The starting design is a nanobody that lies across the β-strands of its target, an ACT domain-containing protein. CDR1 meets a largely polar, charged surface, while CDR2, CDR3 and a little of the framework gather around a hydrophobic patch.

Target sequence: MKLKQISVFLENRKGRLKNAIHALSEAGINIRALSIADTSEFGILRMIVSDPELARRALEERNFVVRVNDVIAVEVPDEPGGLDGILGVLTDHDINVEYIYAFVEKKGEKAVVVIRTEDVDEGIRALEDAGIPVLSSDDILIL

Starting nanobody: QVQLVESGGGLVQPGRSLRLSCAASGYIYDDDILAWYRQAPGKQRELVASIFVEEAITYADSVKGRFTISRDNGKNTVYLQMNSLKPEDTAVYYCNVEIRGYWGQGTQVTVSS

This is the structural model for those sequences.
């Protein structure tokens, strides 16, 4: 099953990020990876969490506006050029990488990164054809 | 890469309506924030309206109740319905994908007798 990302719309108001994180904490949801991007007017909090559907409900109960998106998670060799090699495979297949961010914890000795692409299915095929394992939602649960 | 092309601008009389369209070539994610900005001569560019989803829409105070932003993800298009136009609405209107930072070339709207 494809990995799910939670995207949370943040108005740039005091305390909105903290309130979103608090909502997840109260629901018992572990955050495995997160990234925030914003402008002067808006922010997007992106997360990989232990239970995406519960996270969506917990956030919506507190009037956050949420989307659930497909993303790619891959292990990155902990050596120079590890990430470059992965991105090279995607580039060679003309797959645009919109953004990446890292998991909080490594999987053993390897880092795990989240990759947002235009066509997740094509991105997964390109990585798997190159012998790069793509992590499933089940794989994320045991990290 | 995303390219944004605005259309639907023109010269109209006060009180009339226009509908702006912004067609995207390239990929627009369902969690992108899409926006319309405008810039009148000699003024700073200002936010007119933004949309994440229908539950997360923002309007500038000056256009509330008169303008409506919408998006059609199936057509890769964002719209701005502009009703009850005033001379103060005269500006170049730009379509934008927030955060990712893509901008259109703009379309001129002129409201004049």
């Amino acid at each position: 099953m494809k990995l799910k990302q939670i995207s949370v719309f943040l108005e740039n108001r005091k305390g909105r990020l903290k309130n979103a994180i608090h909502a997840l904490s109260e629901a018992g949801i572990n955050i495995r990876a997160l990234s925030i991007a914003d402008t002067s007017e808006f922010g997007i909090l992106r997360m990989i969490v232990s239970d995406p559907e519960l996270a969506r409900r917990a956030l919506e109960e507190r009037n956050f506006v949420v989307r659930v998106n497909d993303v790619i998670a891959v292990e990155v060799p902990d050596e120079p050029g590890g990430l470059d090699g992965i991105l090279g495979v995607l580039t060679d297949h003309d797959i645009n990488v919109e953004y990446i961010y890292a998991f909080v914890e490594k999987k053993g000795e390897k880092a795990v990164v989240v990759i947002r692409t235009e066509d997740v299915d094509e991105g997964i095929r390109a990585l798997e054809d190159a012998g790069i394992p793509v992590l499933s939602s089940d794989d994320i649960l045991i990290l | 890469q995303v390219q944004l092309v605005e259309s639907g601008g023109g010269l109209v009389q006060p009180g009339r309506s226009l509908r702006l369209s912004c067609a995207a070539s390239g990929y627009i994610y369902d969690d992108d924030i899409l926006a319309w900005y405008r810039q009148a001569p000699g003024k700073q560019r200002e936010l007119v309206a933004s949309i994440f989803v229908e539950e997360a829409i923002t309007y500038a105070d000056s256009v509330k109740g008169r303008f409506t932003i919408s998006r059609d993800n199936g057509k890769n298009t964002v719209y701005l319905q502009m009703n009850s136009l005033k001379p103060e609405d005269t500006a170049v209107y730009y379509c934008n994908v927030e955060i990712r930072g893509y901008w259109g070339q703009g379309t001129q709207v002129t409201v004049s007798s």

Residues are numbered sequentially along each chain, not by an antibody scheme. On the polar side, binder Y29 rests against target E98, R116, T117 and E118, and binder D31 forms a salt bridge with R116. Binder I33, L47, F52 and I99 share the patch made by target F9, F42, I44 and V65. All structures and binding outcomes here are computed predictions, not assay measurements. Each mutant is compared with its parent, the best design so far.

## Mutant 1: V53G

V53G in CDR2 is expected to enhance affinity. Valine lay against target V65 and R67, whereas glycine only grazes R67. Binder E55 now reaches V65 and forms a salt bridge with R67, so a smaller, more flexible residue may let the loop settle differently. This mutant becomes the parent.

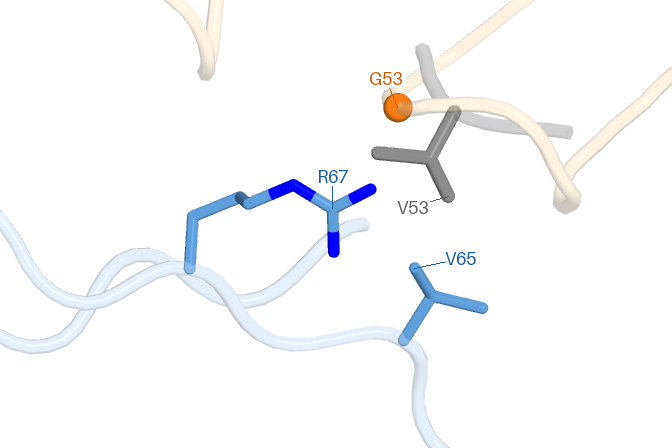
V53G beside target V65 and R67, with the old side chain gray, the new residue orange and target residues blue. In every panel, a dashed line is a polar contact in that particular model; only those that persist from model to model count as bonds in the text.

## Mutant 2: F52E

With F52E in CDR2, computed binding drops sharply. The phenylalanine covered target F9, V65 and R67. The mutant cannot be placed reliably, so its contacts are unknown, but a carboxylate is probably a poor substitute on this mostly nonpolar surface. F52 stays.

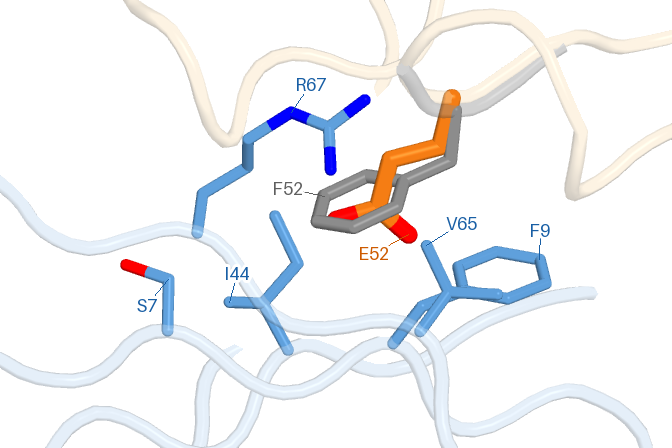
F52E overlaid on the parent's pose, near target F9, I44, V65 and R67.

## Mutant 3: D31S and F52Y

Together, D31S in CDR1 and F52Y in CDR2 are expected to hurt greatly. Serine hydrogen-bonds to target E98, giving up aspartate's hydrogen bond to S7 and salt bridge with R116. Tyrosine still meets target F9 and R67 but trades V65 for I44. Either edit could be responsible, and neither is kept.

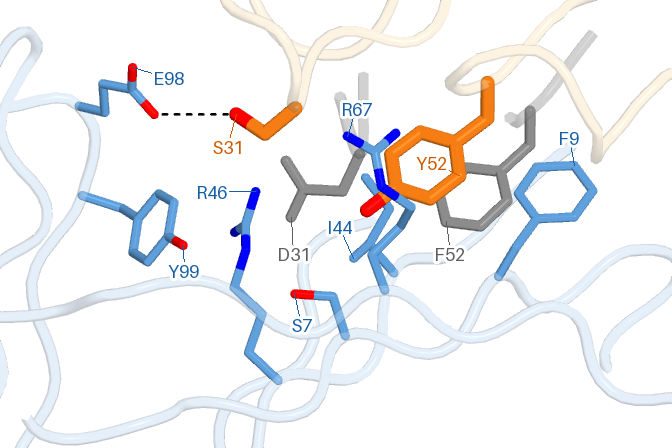
D31S and F52Y among target S7, F9, I44, R67 and E98.

## Mutant 4: I28L and S50P

Pairing I28L in CDR1 with S50P in CDR2 sends computed binding up. Position 28 makes no lasting target contact before or after. Proline, like serine, sits against target F42, and its nonpolar ring may suit that aromatic neighbor better. Binder D30 also gains a salt bridge with target R67. The edits' contributions cannot be separated, and both carry forward.

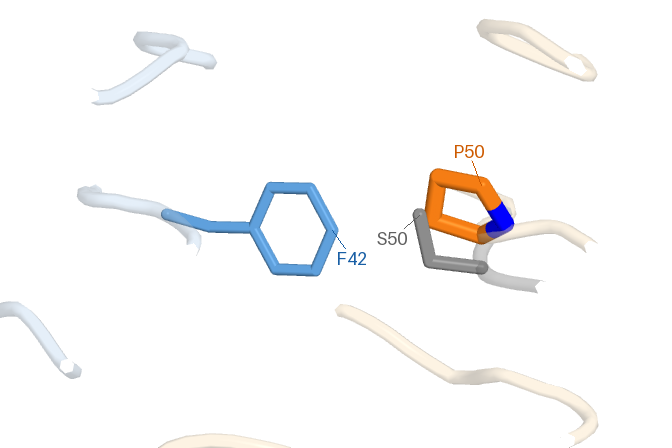
S50P next to target F42.

## Mutant 5: E98G

E98G, in the binder's CDR3, is expected to help. Glutamate pressed against target F42, while glycine only brushes T39 and F42. Removing a charge from beside the ring plausibly improves the fit, and framework residues Y37 and L47 now engage target E41, the former through a hydrogen bond. The edit joins the parent.

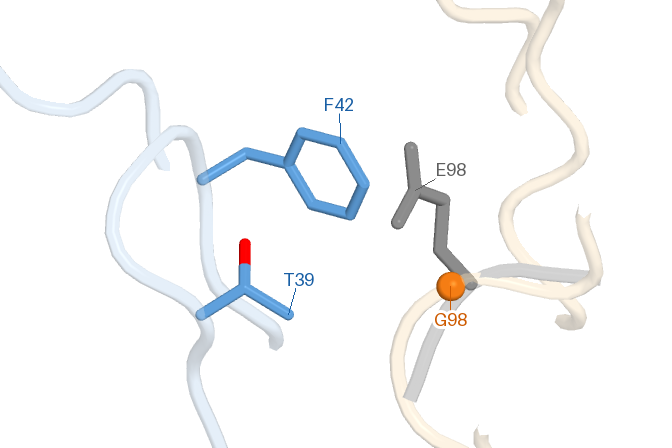
Binder E98G near target T39 and F42.

## Mutant 6: Y29L and D31Y

The CDR1 pair Y29L and D31Y is expected to reduce affinity substantially. Leucine retains target E98 and R116 but no longer reaches T117 or E118. The new tyrosine hydrogen-bonds to target Y99 and R116, yet lacks aspartate's salt bridge and its bond to S7. Both losses may contribute, and the parent stands.

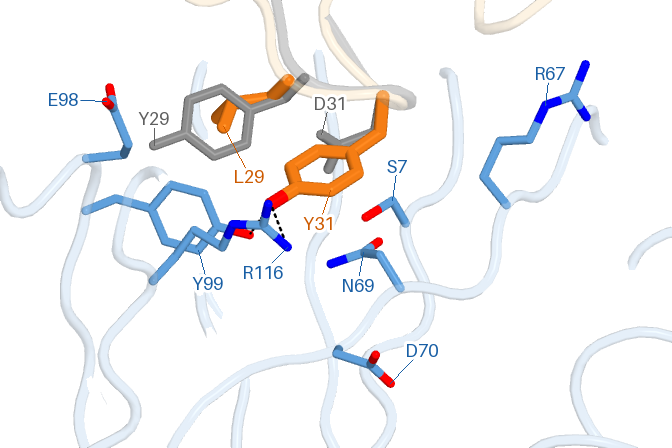
Y29L and D31Y with target S7, N69, E98, Y99 and R116.

## Mutant 7: I33S

After I33S in CDR1, computed binding goes down steeply. Serine still touches target F9 and F42, but binder L47 and P50 lose contact with F42. A small polar group probably fills the space beside these rings less well than isoleucine. The edit is dropped.

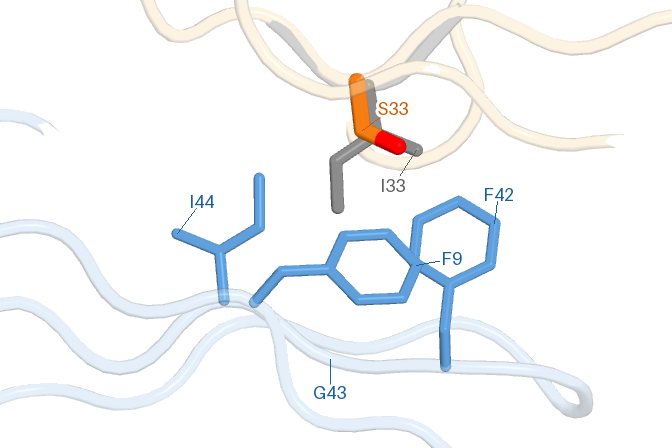
I33S beside target F9 and F42.

## Mutant 8: I33L

I33L is expected to hurt badly as well. Leucine meets the same target rings, F9 and F42, although other contacts slip, including binder P50 with F9. Since both replacements fare poorly, the site seems to need isoleucine's β-branched shape as well as its hydrophobicity. I33 remains.

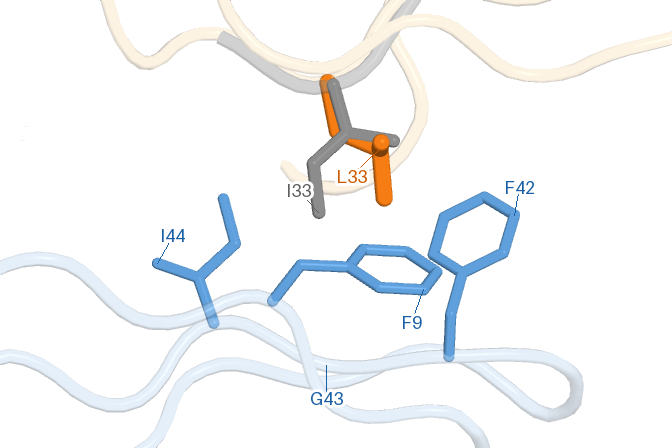
I33L beside target F9 and F42.

## Mutant 9: D31N

D31N is expected to reduce affinity greatly. Asparagine keeps the hydrogen bond to target S7 and adds bonds to R46 and Y99, but the R116 salt bridge disappears. Binder Y29 also comes away from target R116, T117 and E118. The side chains are similar in size, which suggests that the negative charge helps position CDR1. Aspartate is retained.

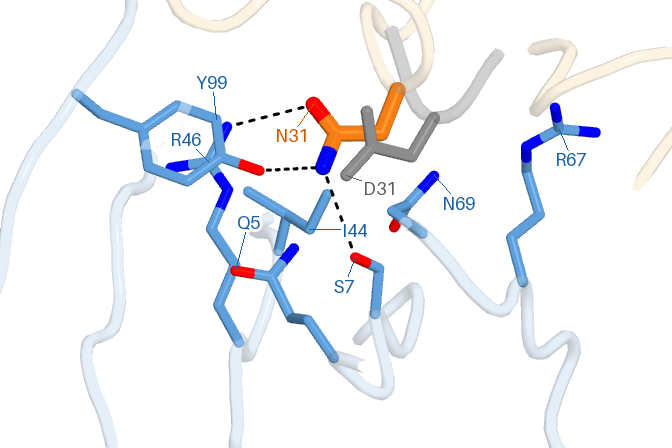
D31N among target S7, I44, R46 and Y99.

## Mutant 10: E55M and I99F

E55M in CDR2 and I99F in CDR3 leave computed binding about level. Methionine rests on target V65 as glutamate did. Phenylalanine keeps target A37, D38, F42 and I44 and extends to T39 and G43, while binder Y37 loses its hydrogen bond to target E41. Gains and losses may cancel, and neither edit is adopted.

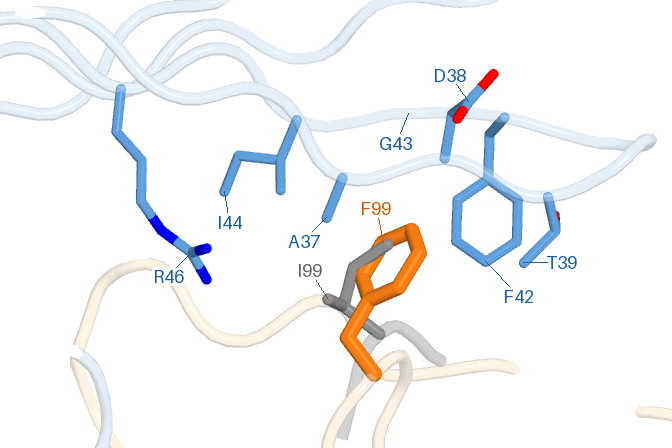
I99F against target A37, D38, T39, F42, G43 and I44.

## Mutant 11: Y27F

Y27F in CDR1 is expected to make little difference. Either ring lies against target E118, so the hydroxyl appears dispensable here. The parent keeps Y27.

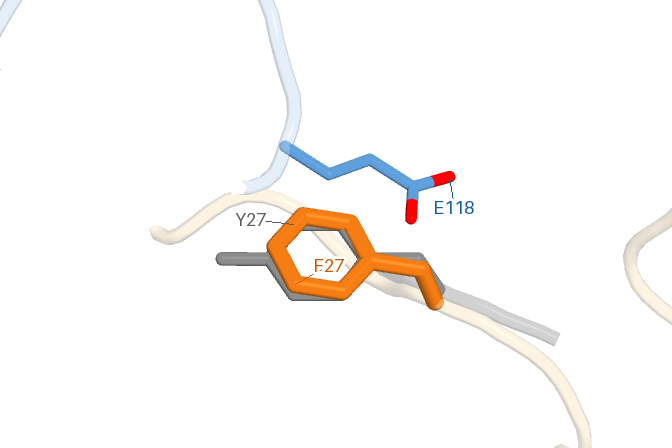
Y27F next to target E118.

## Mutant 12: Y29F and P50G

With Y29F in CDR1 and P50G in CDR2, computed binding goes far down. Position 29 leaves target E98, R116, T117 and E118, and position 50 leaves F9 and F42. Binder D31 also shifts from target S7 toward R46 and Y99. Glycine may loosen the interface, but this pair alone cannot assign the blame. Both edits are discarded.

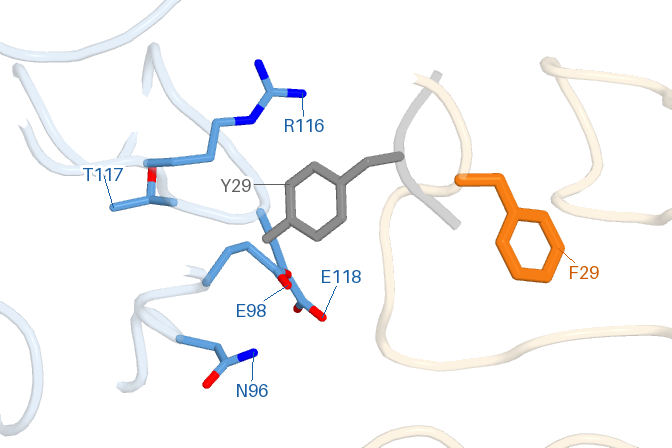
Y29F in the double mutant, with target E98, R116, T117 and E118.

## Mutant 13: Y29T

Y29T is expected to reduce affinity. Of tyrosine's target partners, threonine keeps only E98, and binder D31 loses its salt bridge with target R116. The short side chain probably cannot span the surface the ring covered, and it is not kept.

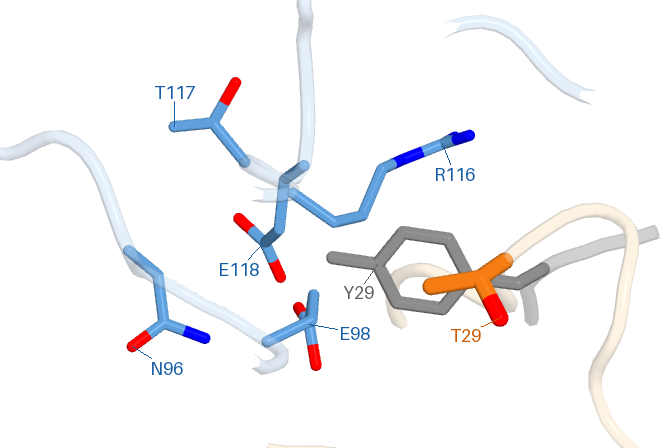
Y29T near target E98, R116, T117 and E118.

## Mutant 14: D30T

D30T in CDR1 leaves computed binding essentially unchanged. Threonine preserves the hydrogen bond to target N69 while giving up a salt bridge with R116. Charge therefore seems much less important here than at position 31. The parent stays as it is.

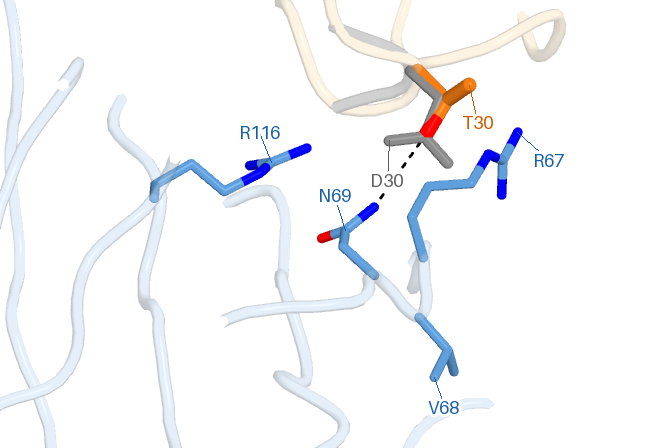
D30T near target N69 and R116.

## Mutant 15: Y29F

On its own, Y29F is expected to hurt. Phenylalanine touches target E98, R116, T117 and E118 just as tyrosine does, so the contacts do not explain why the hydroxyl matters. The loss is smaller than in mutant 12, suggesting that P50G added to the damage there. Y29 stays.

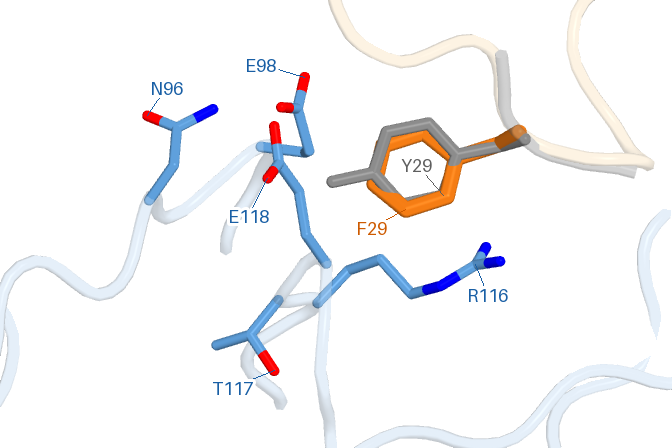
Y29F alone, with target E98, R116, T117 and E118.

## What the target wants

The best design is mutant 5, which carries I28L, S50P, V53G and E98G and is predicted to bind far better than the start, in a confidently modelled pose.

Final nanobody: QVQLVESGGGLVQPGRSLRLSCAASGYLYDDDILAWYRQAPGKQRELVAPIFGEEAITYADSVKGRFTISRDNGKNTVYLQMNSLKPEDTAVYYCNVGIRGYWGQGTQVTVSS

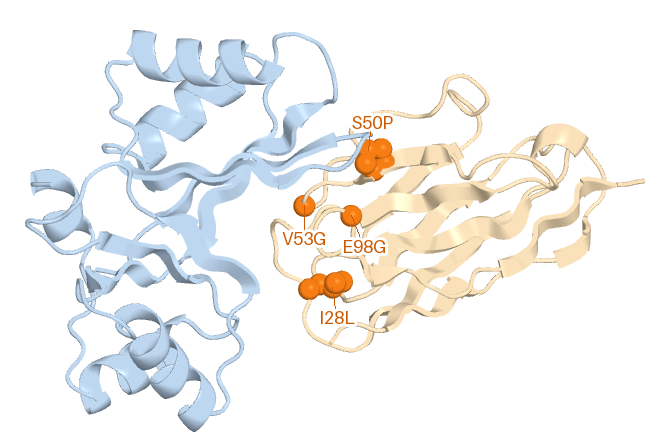
The final complex, with the target pale blue, the binder pale orange and side chains that differ from the start as orange spheres.

On the polar side, the predictions favor tyrosine at binder position 29, spanning target E98 and R116 to E118, and aspartate at 31, engaging target S7 and R116. On the hydrophobic patch, they favor isoleucine at 33 against target F9 and F42, and phenylalanine at 52 against F9, I44 and V65. Glycine is preferred to the starting residues at binder 53 and 98. Proline at 50 also looks useful, though that position is never edited alone.

Binder positions 27, 30, 55 and 99 tolerate the replacements tried, with no predicted gain. The changes to avoid are neutralizing D31, trimming Y29, reshaping I33, and placing a carboxylate against the target's aromatic patch from binder position 52 or 98.